Reading an antibody interface with LAMTOR5

The starting design is an antibody Fv that sits against a patch, made mostly of loops, on the Ragulator complex protein LAMTOR5 from Percomorphaceae. All structures and outcomes here are computed predictions, not laboratory measurements.

Target sequence: MESTLEQHLDDTMKKPAVVGVLCTDQQGHNLGCRGSLTDEHGGVVSVLAKQAAALVKDPTDTPTVCLESESGNILVRSHGTITVAVHKIAS

Starting design: VH: EVQLVESGAEVKKPGSSVKVSCKASGGSFRSYAGSWVRQAPGQGLEWMGRIISRYGFIRYAQKFQGRVTITADESTSTAYMELSSLRSEDTAVYYCARDSVSDDGLYMAYWGQGTTVTVSS VL: QSALTQPASVSGSLGQSVTISCTGTSSDVEDLLGLSWYQQHPGKAPNLMIYDTNRASGVSNRFSGSKSGNTASLTISGLQAEDEADYYCSSLAEGIKSVFGGGTKLTVL

Predicted structure:
């Protein structure tokens, strides 16, 4: 049986218009990825999540970073010690 | 101004393969997202698969998984669909379509003229 | 496939209005994401008419689209002879996969 993380990656890729997903640890190491997001994105994704957290004063509040571009949207959010990035081709 | 021109009609024998081309113009091919759709005589439209060229990201309808291959060549602005292990029920018109993006998805905005593929013994 | 249900045929007289329905029957399609409508005349390629609920460029304002819940509607007002064609709805299903409805033949009486 695939790990719980691998199943969540596969489930995320089934959501409409999703073309990529990446999970990292706090140092940006790739814990798993699919599609348009790869190892090369890990460092940037983890730094974005850390910087976004610094803007929020309440430590229990977890912000979502939305990067809107002509390539669609990349949504980045921390979940405890992991960071998840999802790339959607539509907005 | 966006135009899709498909390759010519083909007559094939069962068990062989066919590769249909779709030459795109009037838009950036780097951002090409395209679908392949077929229609058997007297039947409805059947979505076969989609490629998002920028990421090399490809998905196929389950019915065609394992027999269809969709590719794109940026240097020639041409998309391809290859269907293998042909059978008589693969006789159809094959369309390419260039996808556009909406707020909540993709839709087939521009269509080629269609390529008739006839599979006969 | 059967995930988008359309009536097999509809008919109306010149000058009247008709509505063609499209219903998403599975969890993959019930939100009708990427909804679109296509018109196809015999021997011709399909042509985009509506994306989501917006008319495509160059499409007559006699064509309108709407959606509510898991059902979309294409309405054609002021029916003309050239409206006689097959009409297909489409939506996203899983990921970036799309599906078509079975198609509706419109006959203008």
């Amino acid at each position: 049986m695939e790990s719980t993380l691998e199943q969540h990656l596969d489930d995320t890729m089934k959501k409409p218009a999703v073309v990529g997903v990446l999970c990292t640890d706090q140092q940006g190491h790739n814990l798993g990825c699919r599609g348009s997001l790869t190892d090369e994105h890990g460092g940037v994704v983890s730094v974005l999540a850390k910087q976004a957290a610094a803007l929020v004063k309440d430590p229990t509040d977890t912000p979502t970073v939305c990067l809107e571009s002509e390539s669609g949207n990349i949504l980045v959010r921390s979940h405890g010690t992991i960071t998840v990035a999802v790339h959607k081709i539509a907005s | 101004e966006v135009q899709l021109v498909e390759s010519g009609a083909e007559v094939k024998k069962p068990g062989s393969s066919v590769k249909v081309s779709c030459k795109a113009s009037g838009g950036s091919f780097r951002s090409y997202a395209g679908s392949w759709v077929r229609q058997a005589p007297g039947q409805g439209l059947e979505w076969m698969g989609r490629i998002i060229s920028r990421y090399g990201f490809i998905r196929y309808a389950q019915k065609f998984q394992g027999r269809v291959t969709i590719t794109a060549d940026e240097s020639t602005s041409t998309a391809y669909m290859e269907l293998s292990s042909l059978r008589s029920e693969d006789t159809a018109v094959y369309y390419c379509a260039r996808d556009s993006v909406s707020d909540d998805g993709l839709y087939m905005a521009y269509w080629g003229q269609g390529t008739t593929v006839t599979v006969s013994s | 496939q059967s995930a988008l249900t359309q009536p097999a045929s509809v008919s109306g007289s010149l000058g009247q209005s008709v509505t063609i329905s499209c219903t998403g029957t599975s969890s993959d399609v019930e939100d009708l994401l990427g909804l679109s409508w296509y018109q196809q005349h015999p021997g011709k390629a399909p042509n985009l008419m509506i994306y989501d609920t917006n008319r495509a460029s160059g499409v007559s304002n006699r064509f309108s689209g709407s959606k509510s819940g898991n059902t979309a509607s294409l309405t054609i007002s002021g029916l003309q002879a050239e409206d006689e064609a097959d009409y297909y709805c489409s939506s996203l299903a899983e990921g970036i996969k799309s599906v078509f409805g079975g198609g509706t033949k419109l006959t203008v009486l």

Binder residues carry H: for the heavy chain or L: for the light chain, numbered sequentially along each chain; residues without a prefix belong to the target.

In CDR-H2, H:Arg54 hydrogen-bonds to Ser71, H:Tyr55 lies against Ser36 and His87, and H:Phe57 covers Met13, Val19 and Gly35. CDR-H3 meets the target's C-terminal end, with H:Val101 against Ile89 and Ala90, H:Leu106 against Ile89, and a backbone hydrogen bond linking H:Asp103 to Ser91. In the light chain, L:Leu33 touches Pro16, L:Leu92 and L:Ile96 touch Ala17, and L:Glu94 meets Lys14, while L:Gly95 bonds backbone to backbone with Lys14 and Ala17. Each trial mutates the best design so far, called the reference.

In trial 1, the predicted effect of H:V101P is that binding gets neither stronger nor weaker. Proline keeps valine's contact with Ala90 but gives up Ile89, while L:Leu92 gains Pro16. These changes may offset each other, and the starting design remains the reference.

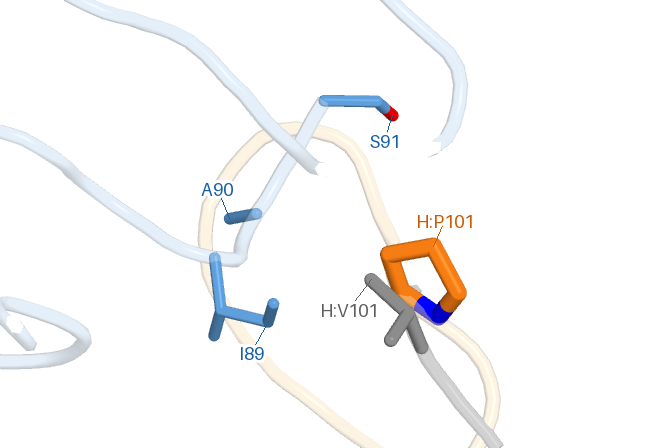
H:V101P beside Ile89, Ala90 and Ser91, with the old side chain gray, the new one orange and target residues blue. The close-ups each come from a single predicted structure, whose polar contacts are dashed; the discussion ignores those that don't recur across predictions.

In trial 2, the predicted change in binding for H:V101L/L:L92F is a decrease. The original residues touch Ile89 and Ala90, and Ala17, respectively. Both replacements are bulkier and might crowd the interface, but the variant cannot be placed reliably, so its contacts offer no explanation.

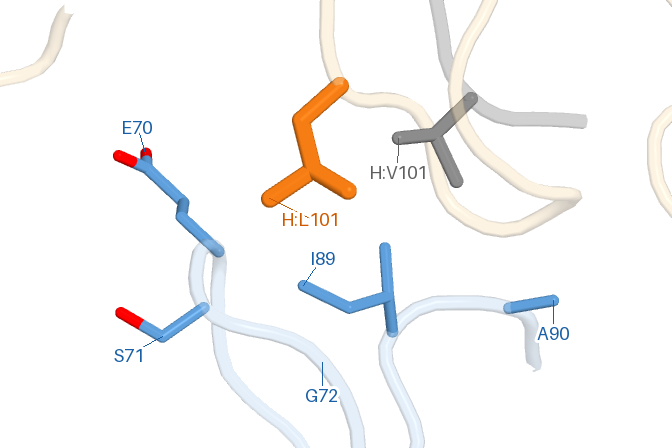
H:V101L with Glu70, Ser71, Ile89 and Ala90.

In trial 3, the binder bearing L:L33P is predicted to engage the target more tightly than the reference does. This CDR-L1 position touches Pro16 before and after, while over in CDR-H3, H:Ser102 gains backbone hydrogen bonding to Ser91. Proline restricts backbone motion and may help seat the Fv. The mutation is carried forward.

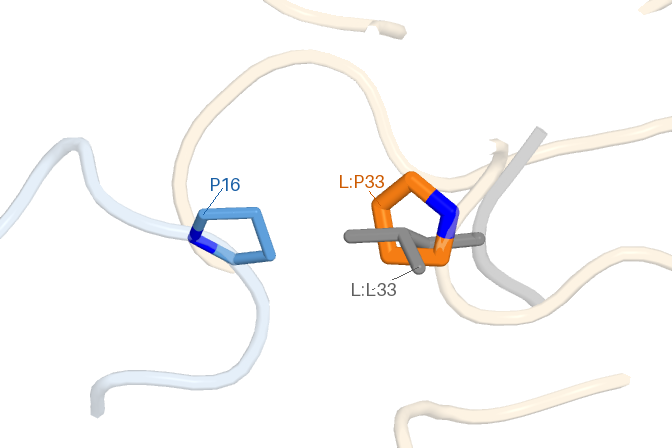
L:L33P beside Pro16.

In trial 4, L:L92T is expected to weaken binding. Leucine in CDR-L3 now spans Pro16 and Ala17, whereas the shorter, more polar threonine reaches only Pro16. H:Leu106 picks up Ala17, but H:Ser102 loses some of its bonding to Ser91. Leucine's nonpolar reach seems useful, and it stays.

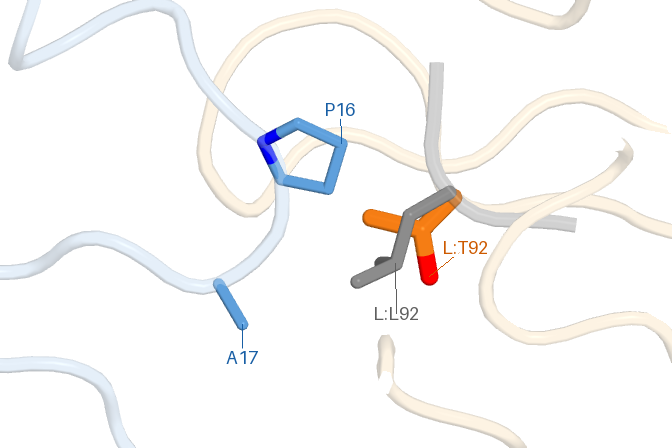
L:L92T beside Pro16 and Ala17.

In trial 5, the computed change in binding for H:I52N/H:D104S is a large decrease. In the reference, H:Ile52 of CDR-H2 rests against Ile89, while H:Asp104 of CDR-H3 only grazes Ala17 and Ala90. Losing a hydrophobic pairing is a plausible cost, but the variant's placement is uncertain and neither mutation is tested alone.

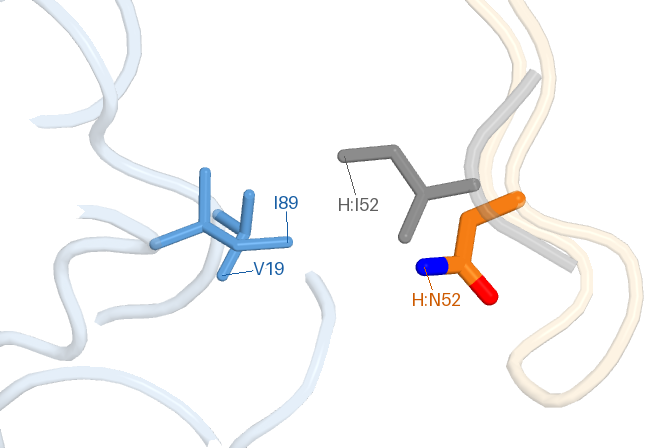
H:I52N near Val19 and Ile89, with the variant laid onto the earlier design's pose.

In trial 6, the binder bearing H:S31Y/H:V101P is modelled as holding the target more tightly than the reference does. H:Ser31 in CDR-H1 has no lasting contact, but the longer tyrosine reaches Glu70. Proline again keeps Ala90 and loses Ile89. Its neutral showing in trial 1 points toward tyrosine as the helpful change, although the background differs. Both mutations enter the reference.

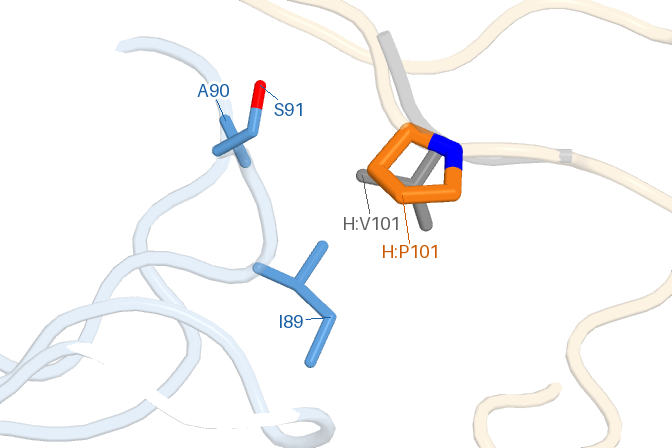
H:V101P with Ile89, Ala90 and Ser91.

In trial 7, H:Y31H/H:S102V is predicted to weaken binding. Histidine loses the Glu70 contact, and valine loses the hydrogen bonds to Ser91. Elsewhere, H:Asp104 gains Ala90 and H:Leu106 gains Ala17, but H:Ile52 leaves Ile89 and L:Ile96 leaves Ala17. Either mutation could be responsible, and neither is kept.

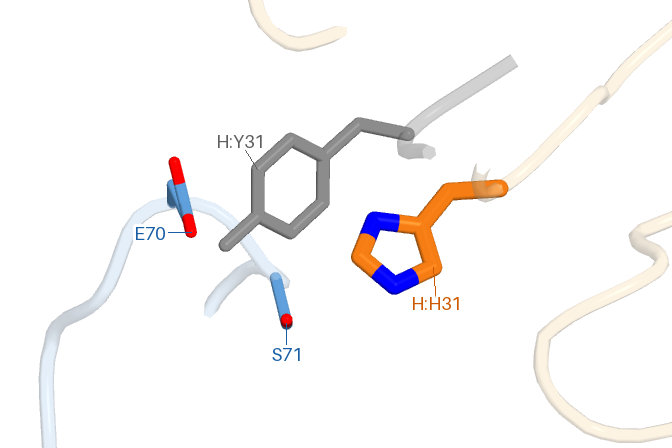
H:Y31H near Glu70 and Ser71.

In trial 8, the predicted change in binding for H:D103K is essentially none. Aspartate in this reference only brushes Ala90 and Ser91, as does lysine. Such a marginal contact may explain why reversing the charge matters so little. The reference is unchanged.

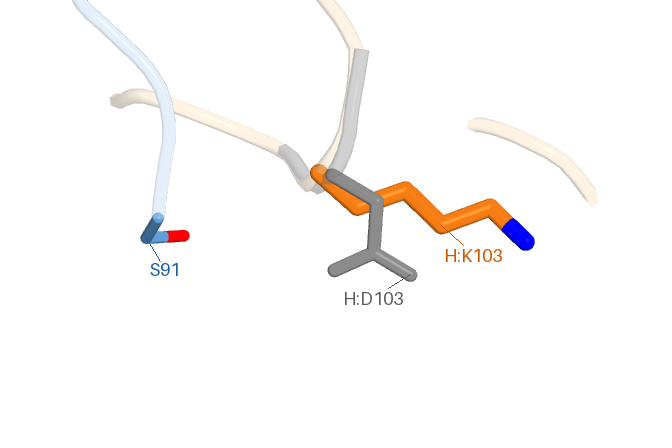
H:D103K near Ser91.

In trial 9, the binder bearing H:G56D/H:D103K is expected to engage the target more tightly than the reference does. Position H:56 in CDR-H2 makes no stable contact before or after, H:103 remains peripheral, and H:Pro101 gains contact with Ser91. Since lysine alone is neutral, aspartate appears to matter, by itself or together with lysine, though the contacts do not show how. Both are carried forward.

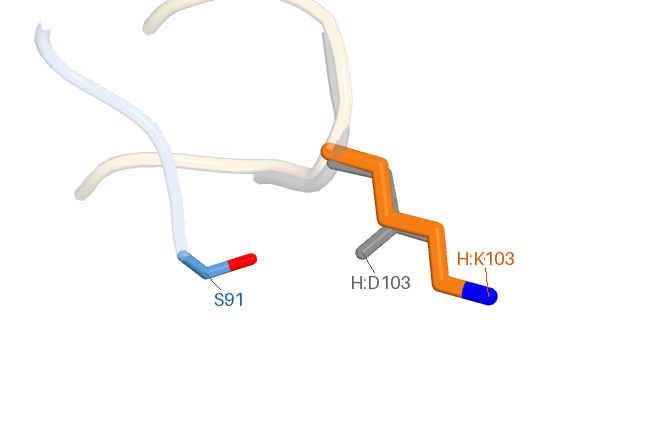
H:D103K shown with Ser91.

In trial 10, H:S102N/H:K103Q is predicted to make binding much weaker. Neither new residue stays in touch with the target, so the hydrogen bonds from H:102 to Ser91 disappear. The pose shifts, separating H:Tyr31 from Glu70 and H:Pro101 from Ala90, and breaking a hydrogen bond that H:Tyr55 makes to Ser71 in the reference. A local change seems to unsettle all three heavy-chain loops, and the pair is dropped.

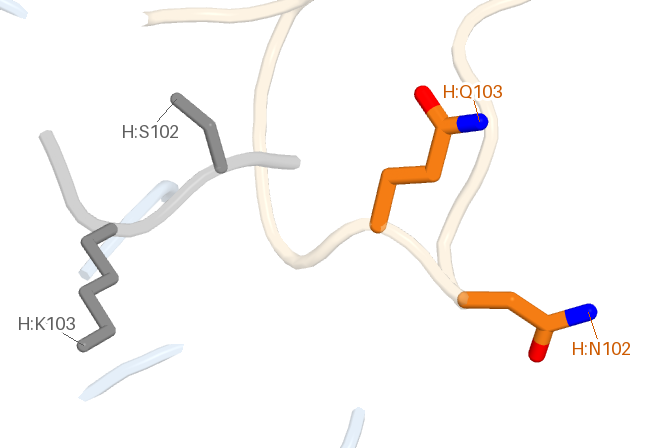
H:S102N/H:K103Q, with the old binder laid onto the new pose and no target residue close enough to draw.

In trial 11, the modelled change in binding for H:R54S/H:P101L is a large decrease. Serine loses what is by now only a faint contact between arginine and Ser71. Proline lies against Ile89, Ala90 and Ser91, while leucine retains only Ile89. A poorer fit to the target's tail is plausible, though the arginine may also matter. The reference stands.

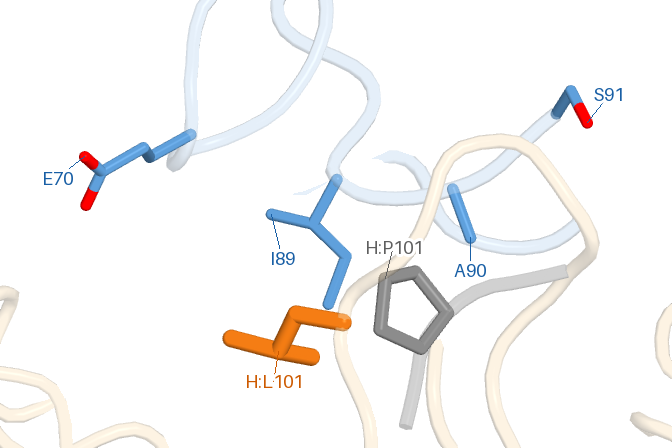
H:P101L with Glu70, Ile89, Ala90 and Ser91.

In trial 12, the binder bearing H:R54Y/L:I96T is predicted to hold the target far less tightly than the reference does. Tyrosine loses the glancing contact with Ser71, and threonine still touches Ala17, albeit with a less hydrophobic side chain. These modest differences do not explain so large a drop. Neither mutation is retained.

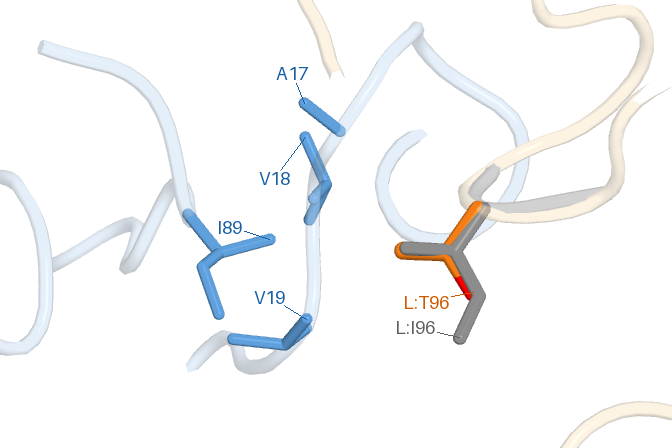
L:I96T with Ala17, Val18, Val19 and Ile89.

In trial 13, H:S102H/H:L106W is expected to weaken binding greatly. Histidine trades the Ser91 hydrogen bonds for a faint touch on Ala90, while tryptophan keeps leucine's contact with Ile89. As in trial 10, H:Tyr31 loses Glu70, H:Tyr55 loses Ser71 and H:Pro101 loses Ala90. Added bulk at either position may displace CDR-H3, and the pair is set aside.

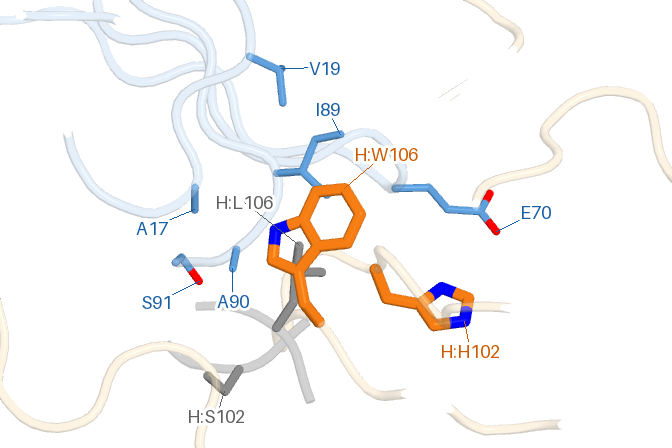
H:S102H/H:L106W with Ala17, Glu70, Ile89, Ala90 and Ser91.

In trial 14, the computed change in binding for H:Y55F is negligible. Removing the hydroxyl removes the hydrogen bond to Ser71, but the ring still rests against Ser36 and His87. This suggests that the ring does most of the work. The reference keeps tyrosine.

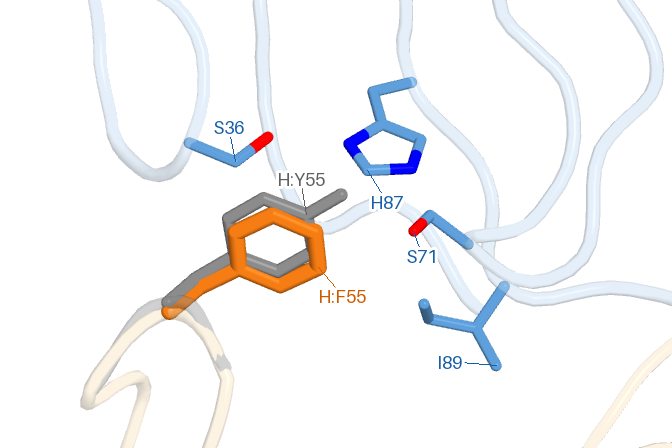
H:Y55F with Ser36, Ser71, His87 and Ile89.

In trial 15, the binder bearing H:P101Y is predicted to engage the target far less tightly than the reference does. Tyrosine keeps Ile89 and Ala90 and meets Ser91 through a backbone hydrogen bond, while H:Tyr55 loses its bond to Ser71. Trial 14 suggests that this loss is cheap, so the contacts leave the result unexplained. The large ring may strain the loop's fit, and proline stays.

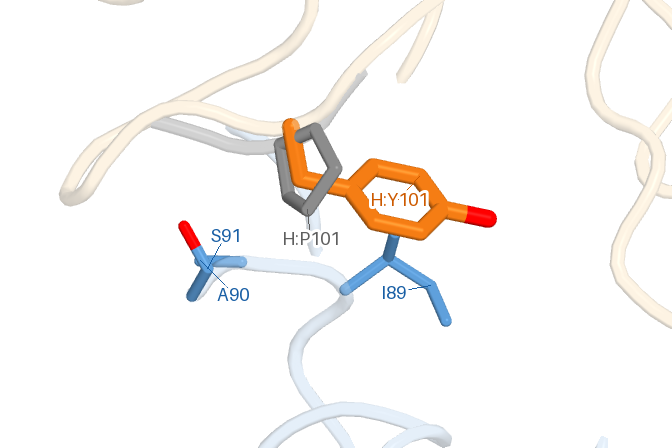
H:P101Y beside Ile89, Ala90 and Ser91.

In trial 16, H:Y55N/H:F57V is expected to make binding much weaker. Asparagine keeps Ser36 but loses His87, and valine keeps Val19 and Gly35 but loses Met13 on the helix. The smaller side chains probably cannot cover the surface that the aromatic rings span, though their separate costs are unknown. Neither is kept.

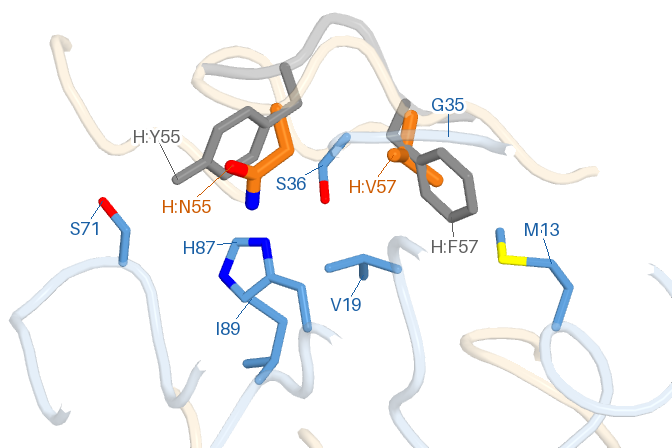
H:Y55N/H:F57V with Met13, Val19, Gly35, Ser36 and His87.

The best design overall is the one from trial 9. It carries H:S31Y/H:G56D/H:V101P/H:D103K/L:L33P and is predicted to bind far better than the start, with a confidently modelled interface.

Final design: VH: EVQLVESGAEVKKPGSSVKVSCKASGGSFRYYAGSWVRQAPGQGLEWMGRIISRYDFIRYAQKFQGRVTITADESTSTAYMELSSLRSEDTAVYYCARDSPSKDGLYMAYWGQGTTVTVSS VL: QSALTQPASVSGSLGQSVTISCTGTSSDVEDLPGLSWYQQHPGKAPNLMIYDTNRASGVSNRFSGSKSGNTASLTISGLQAEDEADYYCSSLAEGIKSVFGGGTKLTVL

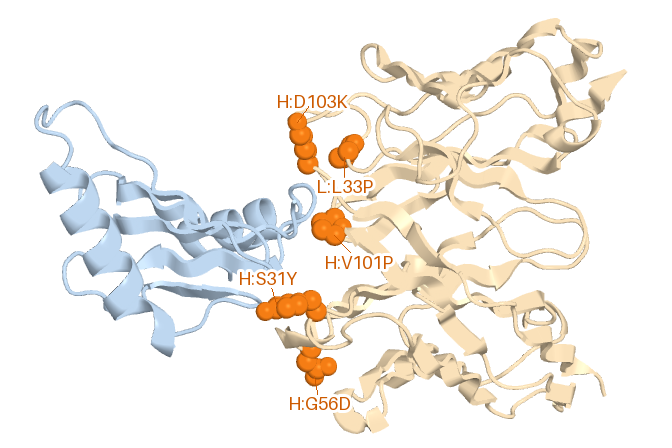
The final complex, with the target pale blue, the binder pale orange and side chains that differ from the start as orange spheres.

Against this target, the predictions favor aromatic rings at H:55 and H:57 to cover His87, Ser36, Met13, Val19 and Gly35, with the H:55 hydroxyl optional. Along the tail from Ile89 to Ser91, they favor aliphatic residues at H:52 and H:106, compact proline or valine at H:101, and serine at H:102 with its backbone bonded to Ser91. Around Lys14 to Ala17, they favor L:Pro33 and L:Leu92, alongside the retained L:Glu94, L:Gly95 and L:Ile96. At the edges, H:Tyr31 against Glu70 and H:Asp56 appear helpful, while H:103 tolerates either charge.

The predictions argue against larger residues at H:101 or H:102, shrinking both CDR-H2 rings, and putting small polar side chains in place of nonpolar contacts. Replacing H:Arg54 also looks risky despite its slight contact. Many of these preferences rest on paired mutations and are less certain than those tested singly.